The target is a host attachment protein from Caulobacteraceae, possibly a single domain of it, with the sequence: MVSPGKALFLITDGGRARLVERRNDPPRYVTFEEIDGAARLKTLREELRASPPARSFSSMTPARAAVGREDYVRPAKEAFIGEVADRAAEVCRLRGLEGVVIAAPARLIGPLRARLEGRARLAGAIRKDLTKAPDSTLGAWLDETRFNP

The starting design is a minibinder of 69 residues: LSPEEERLIRQIVAVVFEIISLMEKLKELKEQGGDSEAAQAEVRRQLREKREELIRLQAQLAEVKAANQ

Predicted complex (target, then binder):
Amino acid sequence: MVSPGKALFLITDGGRARLVERRNDPPRYVTFEEIDGAARLKTLREELRASPPARSFSSMTPARAAVGREDYVRPAKEAFIGEVADRAAEVCRLRGLEGVVIAAPARLIGPLRARLEGRARLAGAIRKDLTKAPDSTLGAWLDETRFNP
Amino acid sequence: LSPEEERLIRQIVAVVFEIISLMEKLKELKEQGGDSEAAQAEVRRQLREKREELIRLQAQLAEVKAANQ
């Protein structure tokens, strides 16, 4: 079992992520890092636009080249999930924490757990989008991790 | 999408995320100033390699998409 004081909390909705720790004296939760997935997707689109245009390189149909932009949305969101999970595992190690607690919509719990496997101990999972919750309100959710390993 | 198209799309996304990380590293090195020129040159070399890889992957994807029509 990992106590809240020795856990790293990864809060995400798939578009943004927050890394949160529980501090003592007084007990409180503090967001110390944020990762912006929308900004990464925007830059991905910009980099793909800057590459040689499909119509100038190949006789392939323009419709397939244009549809390629939409083909990247789902993989980019999946890559973001992997990125934030990897970062959480790295920070967990750097700060000497014992495990990661994830808080996210139910659909993201599986992918986050799968990515963390072998990289960090999963100490708990909360099926709730807490991304917009102020630090001061997190205790109502994160203190319950002692019941959800 | 075919399994090959999905694989190439995932590789493309991964390469672009590496490019983004390298661009952020280069920005940080430029903001430090001082004796960071060698580190900047290495990051620029890695950026060129990744951008060349991106071009190759995009060409492969276009070929696979055409073959699957």

The site is a largely helical surface where nonpolar side chains lie among charged ones. The binder's first helix lays I9, I12 and V13 against the target's Y72, P75 and A76, and continues with V16, F17, I19 and I20 over the target's R40, T43, L44, E47 and A79. Salt bridges surround this core, joining binder R10 to target E78 and binder E24 to target R40. From the second helix, R51 and K65 pair with the target's E47 and D71.

All structures and changes in binding described here come from computation, not from experiment. Each mutant is built on the running best and compared with it, and substitutions always refer to binder positions.

The first mutant changes Q to R at position 58, in the second helix, and gives a predicted gain. The glutamine only grazes the target's L48 and S51. The arginine donates hydrogen bonds to the backbone of both and rests against the L48 side chain. Where a target helix gives way to a loop, backbone carbonyls are often free to accept hydrogen bonds, and a long side chain with a guanidinium tip seems well suited to reaching them. R58 is carried forward.

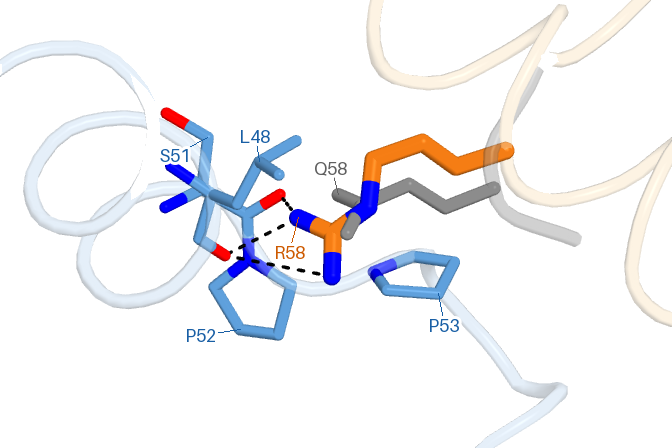
Q to R at position 58 beside the target's L48, S51, P52 and P53, with the old side chain gray, the new one orange and target residues blue. Dashes in these pictures mark polar contacts in a single prediction; some don't hold up in repeat predictions, and the text doesn't count them.

Changing R to L at position 58 produces a mutant that ranks lower. Leucine cannot donate the hydrogen bonds that arginine makes to target L48 and S51. The binder is modelled in a different orientation, with L58 against the target's D71 and Y72, which suggests that the arginine helps to fix where the binder sits.

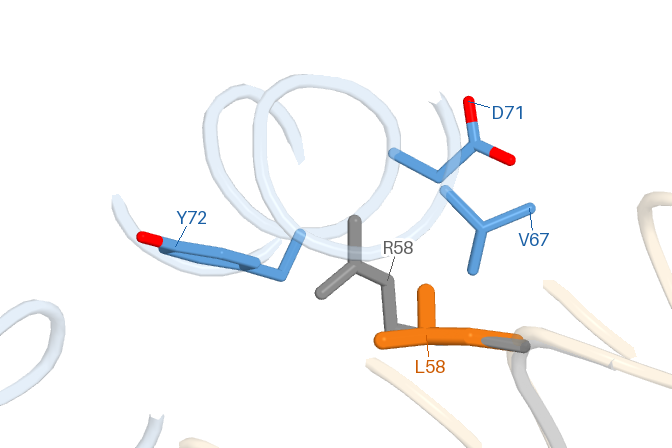
R to L at position 58 near the target's V67, D71 and Y72, with the old binder overlaid on the new pose.

The next mutant combines R to M at position 58 with A to G at position 59, and it underperforms in silico. Again the backbone hydrogen bonds vanish and the binder docks differently, placing M58 among the target's A66, V67, D71 and Y72. A59 has no lasting contact, while G59 just brushes target P62 and A63. Methionine lacks a polar tip and glycine tends to destabilize helices, so either could contribute.

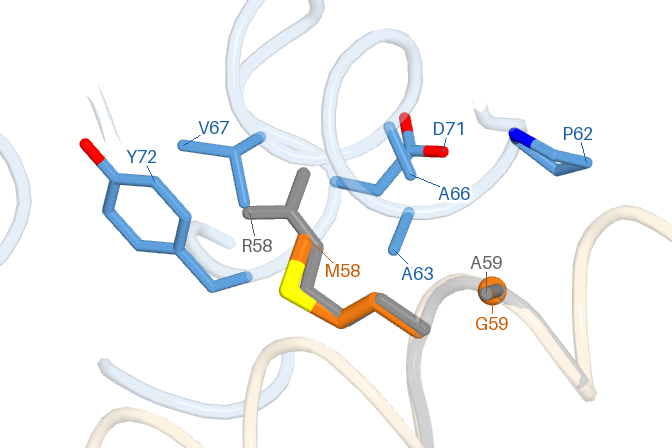
R to M at position 58 and A to G at position 59, with the old binder overlaid on the new pose and target P62, A63, A66, V67, D71 and Y72 shown.

Pairing R to Y at position 58 with A to L at position 66 brings a large predicted loss. The tyrosine leans on target P53 instead of bonding to the backbone of L48 and S51, and neither residue at position 66 keeps hold of the target. The binder slips, so that its I9 and I12 leave target Y72 and its K65 parts from target D71. The disturbance thus extends to the other helix.

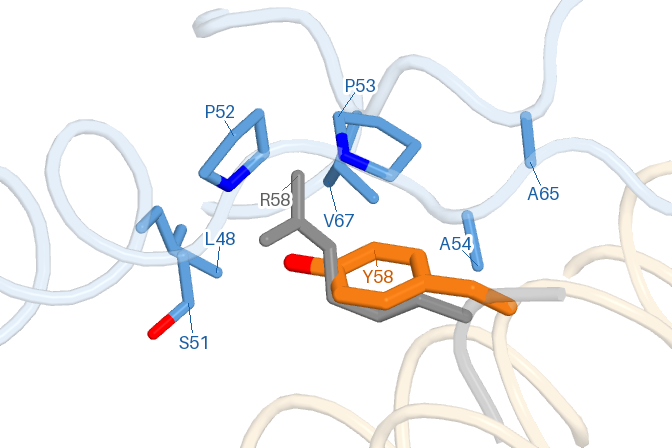
R to Y at position 58 among target residues including L48, S51, P52 and P53.

With I to L at position 9 and K to Y at position 65, the design ranks lower. In the first helix, L9 still meets target D71 and Y72 but loses the isoleucine's contact with P75. In the second, Y65 exchanges the salt bridge to target D71 for contacts with target F57, M60 and R64. Binder A62 also reaches target F57, while binder R10 comes close to the similarly charged target R74. The new contacts apparently fail to compensate, though the two substitutions cannot be judged separately.

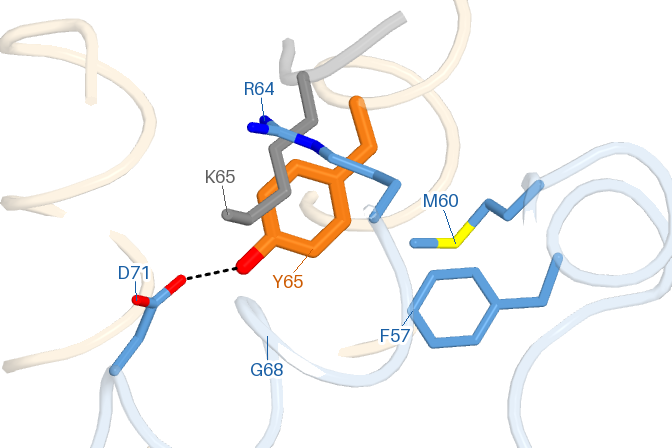
K to Y at position 65 with the target's F57, M60, R64, G68 and D71.

A mutant carrying E to Q at position 24 and R to L at position 58 underperforms by a wide margin in silico. L58 again lies against target D71 and Y72 in a reoriented complex. On the first helix, the neutral Q24 keeps only a glancing contact with target R40, where the glutamate forms a salt bridge. Since L58 alone causes a smaller predicted loss, the negative charge at position 24 probably matters too.

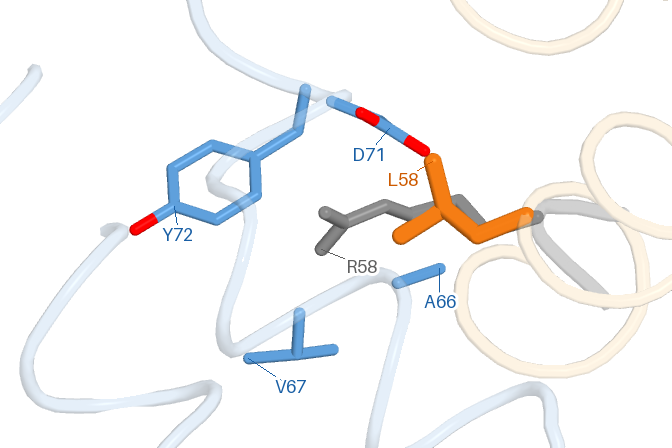
R to L at position 58 near target A66, V67, D71 and Y72, with the old binder superimposed on the new pose.

Substituting F to M at position 17 together with R to K at position 58 results in a predicted loss. Lysine preserves the hydrogen bonds to the backbone of target L48 and S51, but it rests against S51 rather than L48. Methionine keeps the phenylalanine's contact with target A79 and gives up the one with R40. Both substitutions are conservative and either may be responsible, but keeping the backbone hydrogen bonds is not enough to hold this mutant's rank.

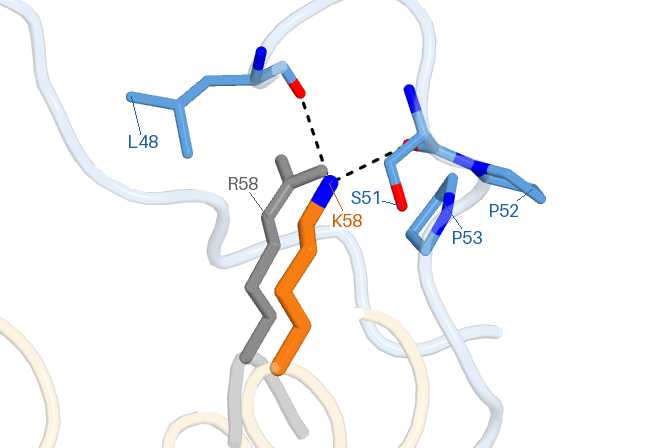
R to K at position 58 beside the target's L48, S51, P52 and P53.

A change from A to N at position 62 leaves the ranking essentially unchanged. Neither side chain engages the target consistently from this point on the second helix, so the added amide has no steady partner. Binder V13 picks up a contact with target Y72, to no evident effect, and A62 is retained.

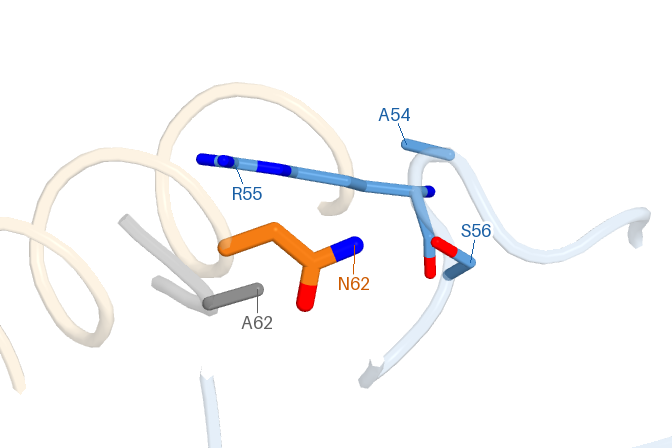
A to N at position 62 with the target's A54, R55 and S56.

On its own, R to Y at position 58 ranks far lower. The ring makes only marginal contact with target L48, and the backbone hydrogen bonds are absent. As the binder shifts, its I12 loses target Y72 and its K65 loses target D71. Tyrosine is therefore sufficient for a large predicted loss without L66, perhaps because a rigid ring cannot follow the arginine's path to the backbone.

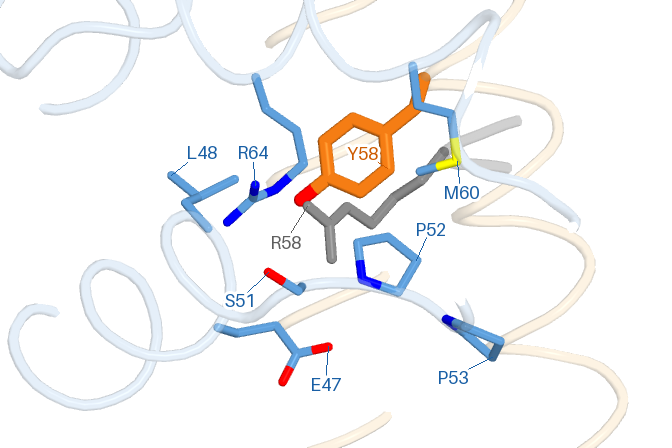
R to Y at position 58 among target residues including E47, L48, S51, P52 and P53.

The mutant with A to G at position 62 shows no appreciable predicted change. Glycine, like alanine and asparagine, makes no persistent contact with the target. This position appears tolerant of small or polar residues, and the running best keeps its alanine.

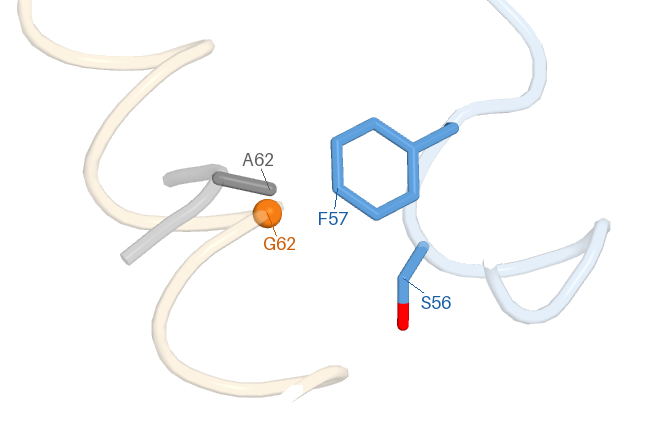
A to G at position 62 with the target's S56 and F57.

Replacing isoleucine with threonine, I to T at position 9, leads to a predicted loss. T9 still touches target Y72 and P75 but no longer reaches D71, and binder V13 gains a contact with Y72. Threonine is branched like isoleucine, yet smaller and more polar. The likely explanation is that the tyrosine and proline rings are better covered by a larger nonpolar group.

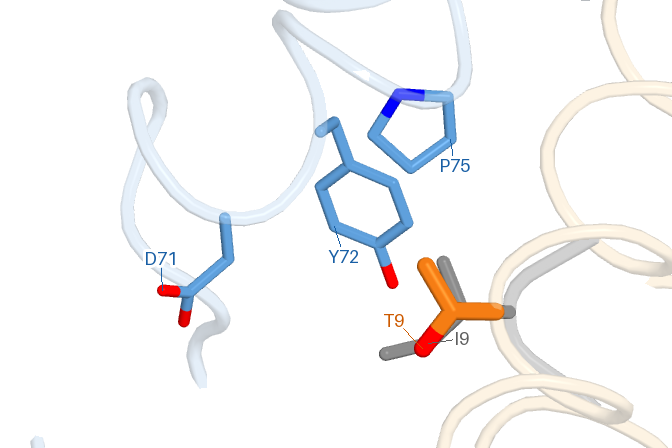
I to T at position 9 against the target's D71, Y72 and P75.

The mutant joining L to R at position 1 with I to S at position 20 outperforms the running best in silico. At the binder's N terminus, a contact between leucine and target D71 gives way to a salt bridge between arginine and target E70. S20 stays against target R40 and T43, as the isoleucine does, and now forms hydrogen bonds with both. Nearby, binder I12 gains target L48 and binder V13 gains target Y72, while binder I9 loses target D71. Binder R1 and R10 both lie near the positive target R74, a possible cost. Each substitution gives a polar target residue a complementary partner, but neither can be credited alone. Both are carried forward.

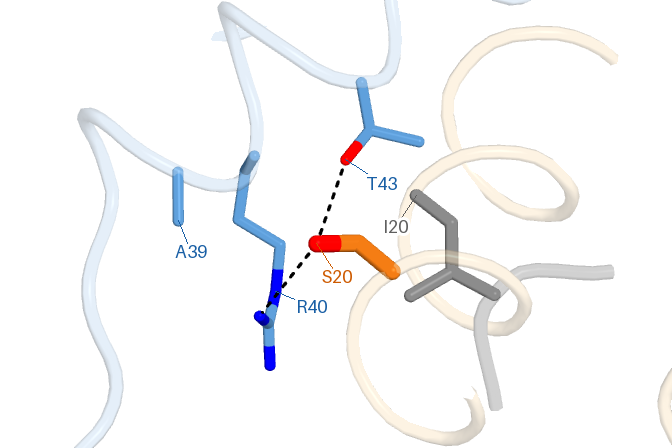
I to S at position 20 beside the target's A39, R40 and T43.

Next comes V to A at position 13, which gives a large predicted loss. In the running best, this valine sits in the middle of the nonpolar patch, touching target L44, Y72, P75 and A76. With alanine, no reliable bound arrangement emerges, so its contacts cannot be described. Removing two methyl groups plausibly leaves a gap at the heart of the interface.

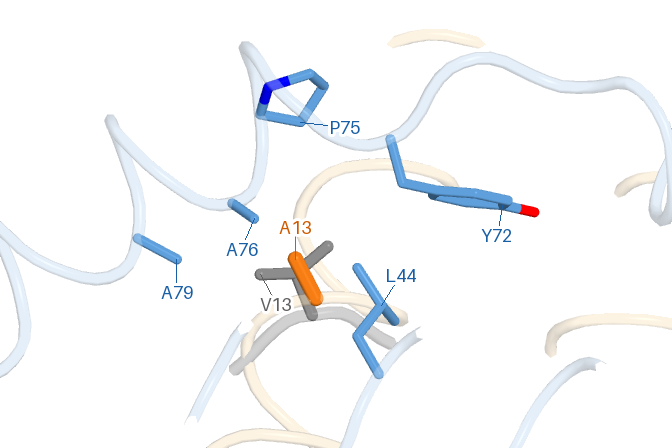
V to A at position 13 with the target's L44, Y72, P75, A76 and A79.

When M to L at position 23 accompanies A to T at position 59, the mutant ranks higher. Position 23 stays peripheral: methionine skims target T43 and E47, and leucine skims only T43. T59 reaches R55 in the target's loop, where alanine has no lasting contact, and binder L61 settles against target V67. Broader contact along the second helix may explain the predicted gain, although the substitutions are not tested separately. Both join the running best.

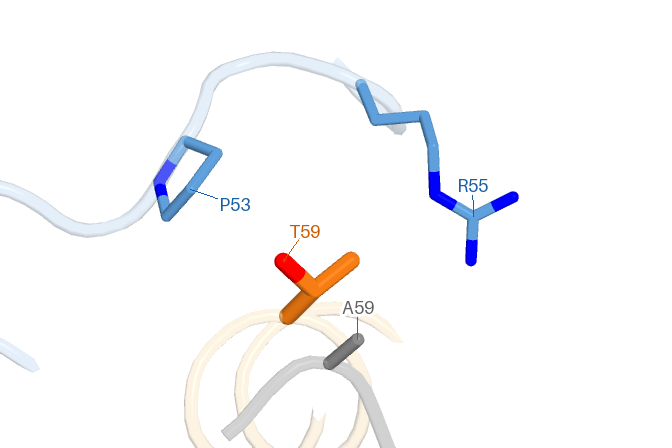
A to T at position 59 beside the target's P53 and R55.

Combining R to K at position 1 with F to N at position 17 causes a large predicted loss. K1 lacks the salt bridge to target E70 and merely grazes D71. The phenylalanine spans target R40, A76, A79 and F80, whereas the small, polar N17 hardly reaches R40 and A79. Binder I12 and L54 lose target L48, and binder I55 loses target P53, although binder V16 finds target E47 and L54 finds E47 and S51. Uncovering the nonpolar surface beneath F17 is a plausible cause, but the lost salt bridge may share the blame.

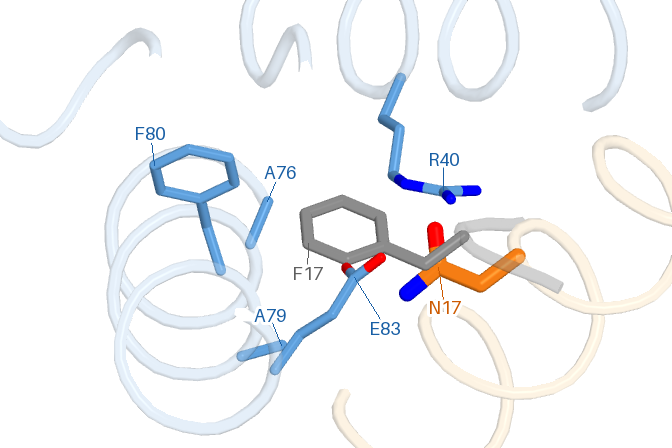
F to N at position 17 with the target's R40, A76, A79, F80 and E83.

The mutant with L to F at position 54 underperforms in silico. The phenylalanine keeps the leucine's contact with target L48 and adds one with E47, but binder I12 loses target L48 and binder I55 loses target P53. The larger ring seems to gain its own contact at the expense of its neighbors, so L54 stays.

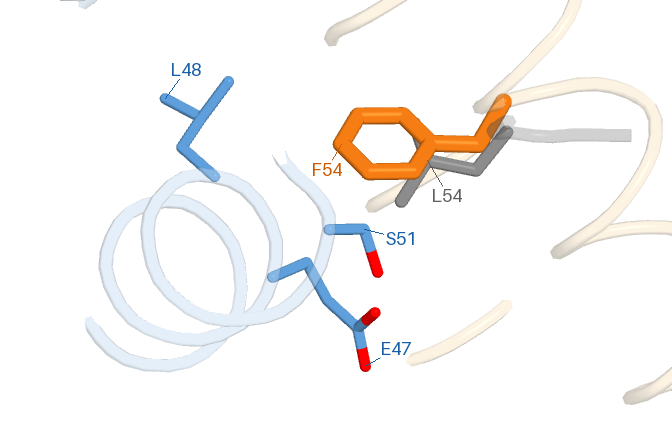
L to F at position 54 against the target's E47, L48 and S51.

The best design overall carries R1, S20, L23, R58 and T59, ranks far higher than the start, and has a confidently predicted interface. Its sequence is: RSPEEERLIRQIVAVVFEISSLLEKLKELKEQGGDSEAAQAEVRRQLREKREELIRLRTQLAEVKAANQ

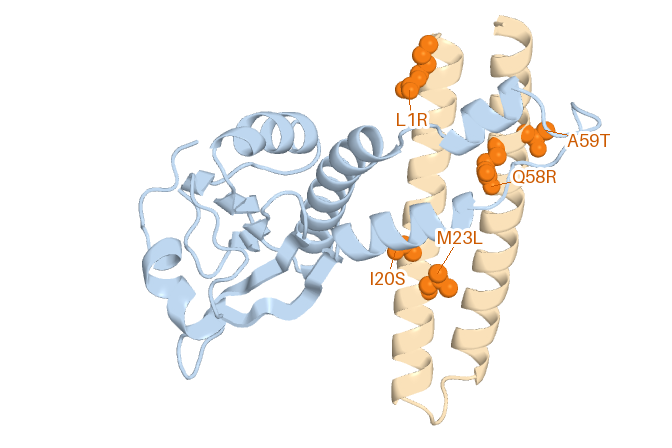
The final complex, with the target pale blue, the binder pale orange and the side chains that differ from the start as orange spheres.

For this target, the predictions favor a nonpolar core on the binder's first helix. Isoleucines at positions 9 and 12 and valine at 13 cover the patch around target Y72, V16 meets target L44, and the ring of F17 spans target R40, A76, A79 and F80. On the second helix they favor arginine at position 58, which in the final model bonds to the backbone of target L48 and A50. Leucine is preferred to phenylalanine at 54, while I55, T59 and L61 extend the contact to target P53, R55 and V67.

Around the core, the favored design matches polar groups to the target's own. Binder E24 and S20 engage target R40, with S20 also bonding to T43. Binder R10 pairs with target E78, R51 with target E47, and R1 and K65 with target E70. The support for R1, S20, L23 and T59 comes only from paired substitutions, and position 62 offers some freedom. The predictions argue against smaller or more polar side chains in the core, extra bulk at 54, loss of the charge at 24, and nonpolar or aromatic residues at 58.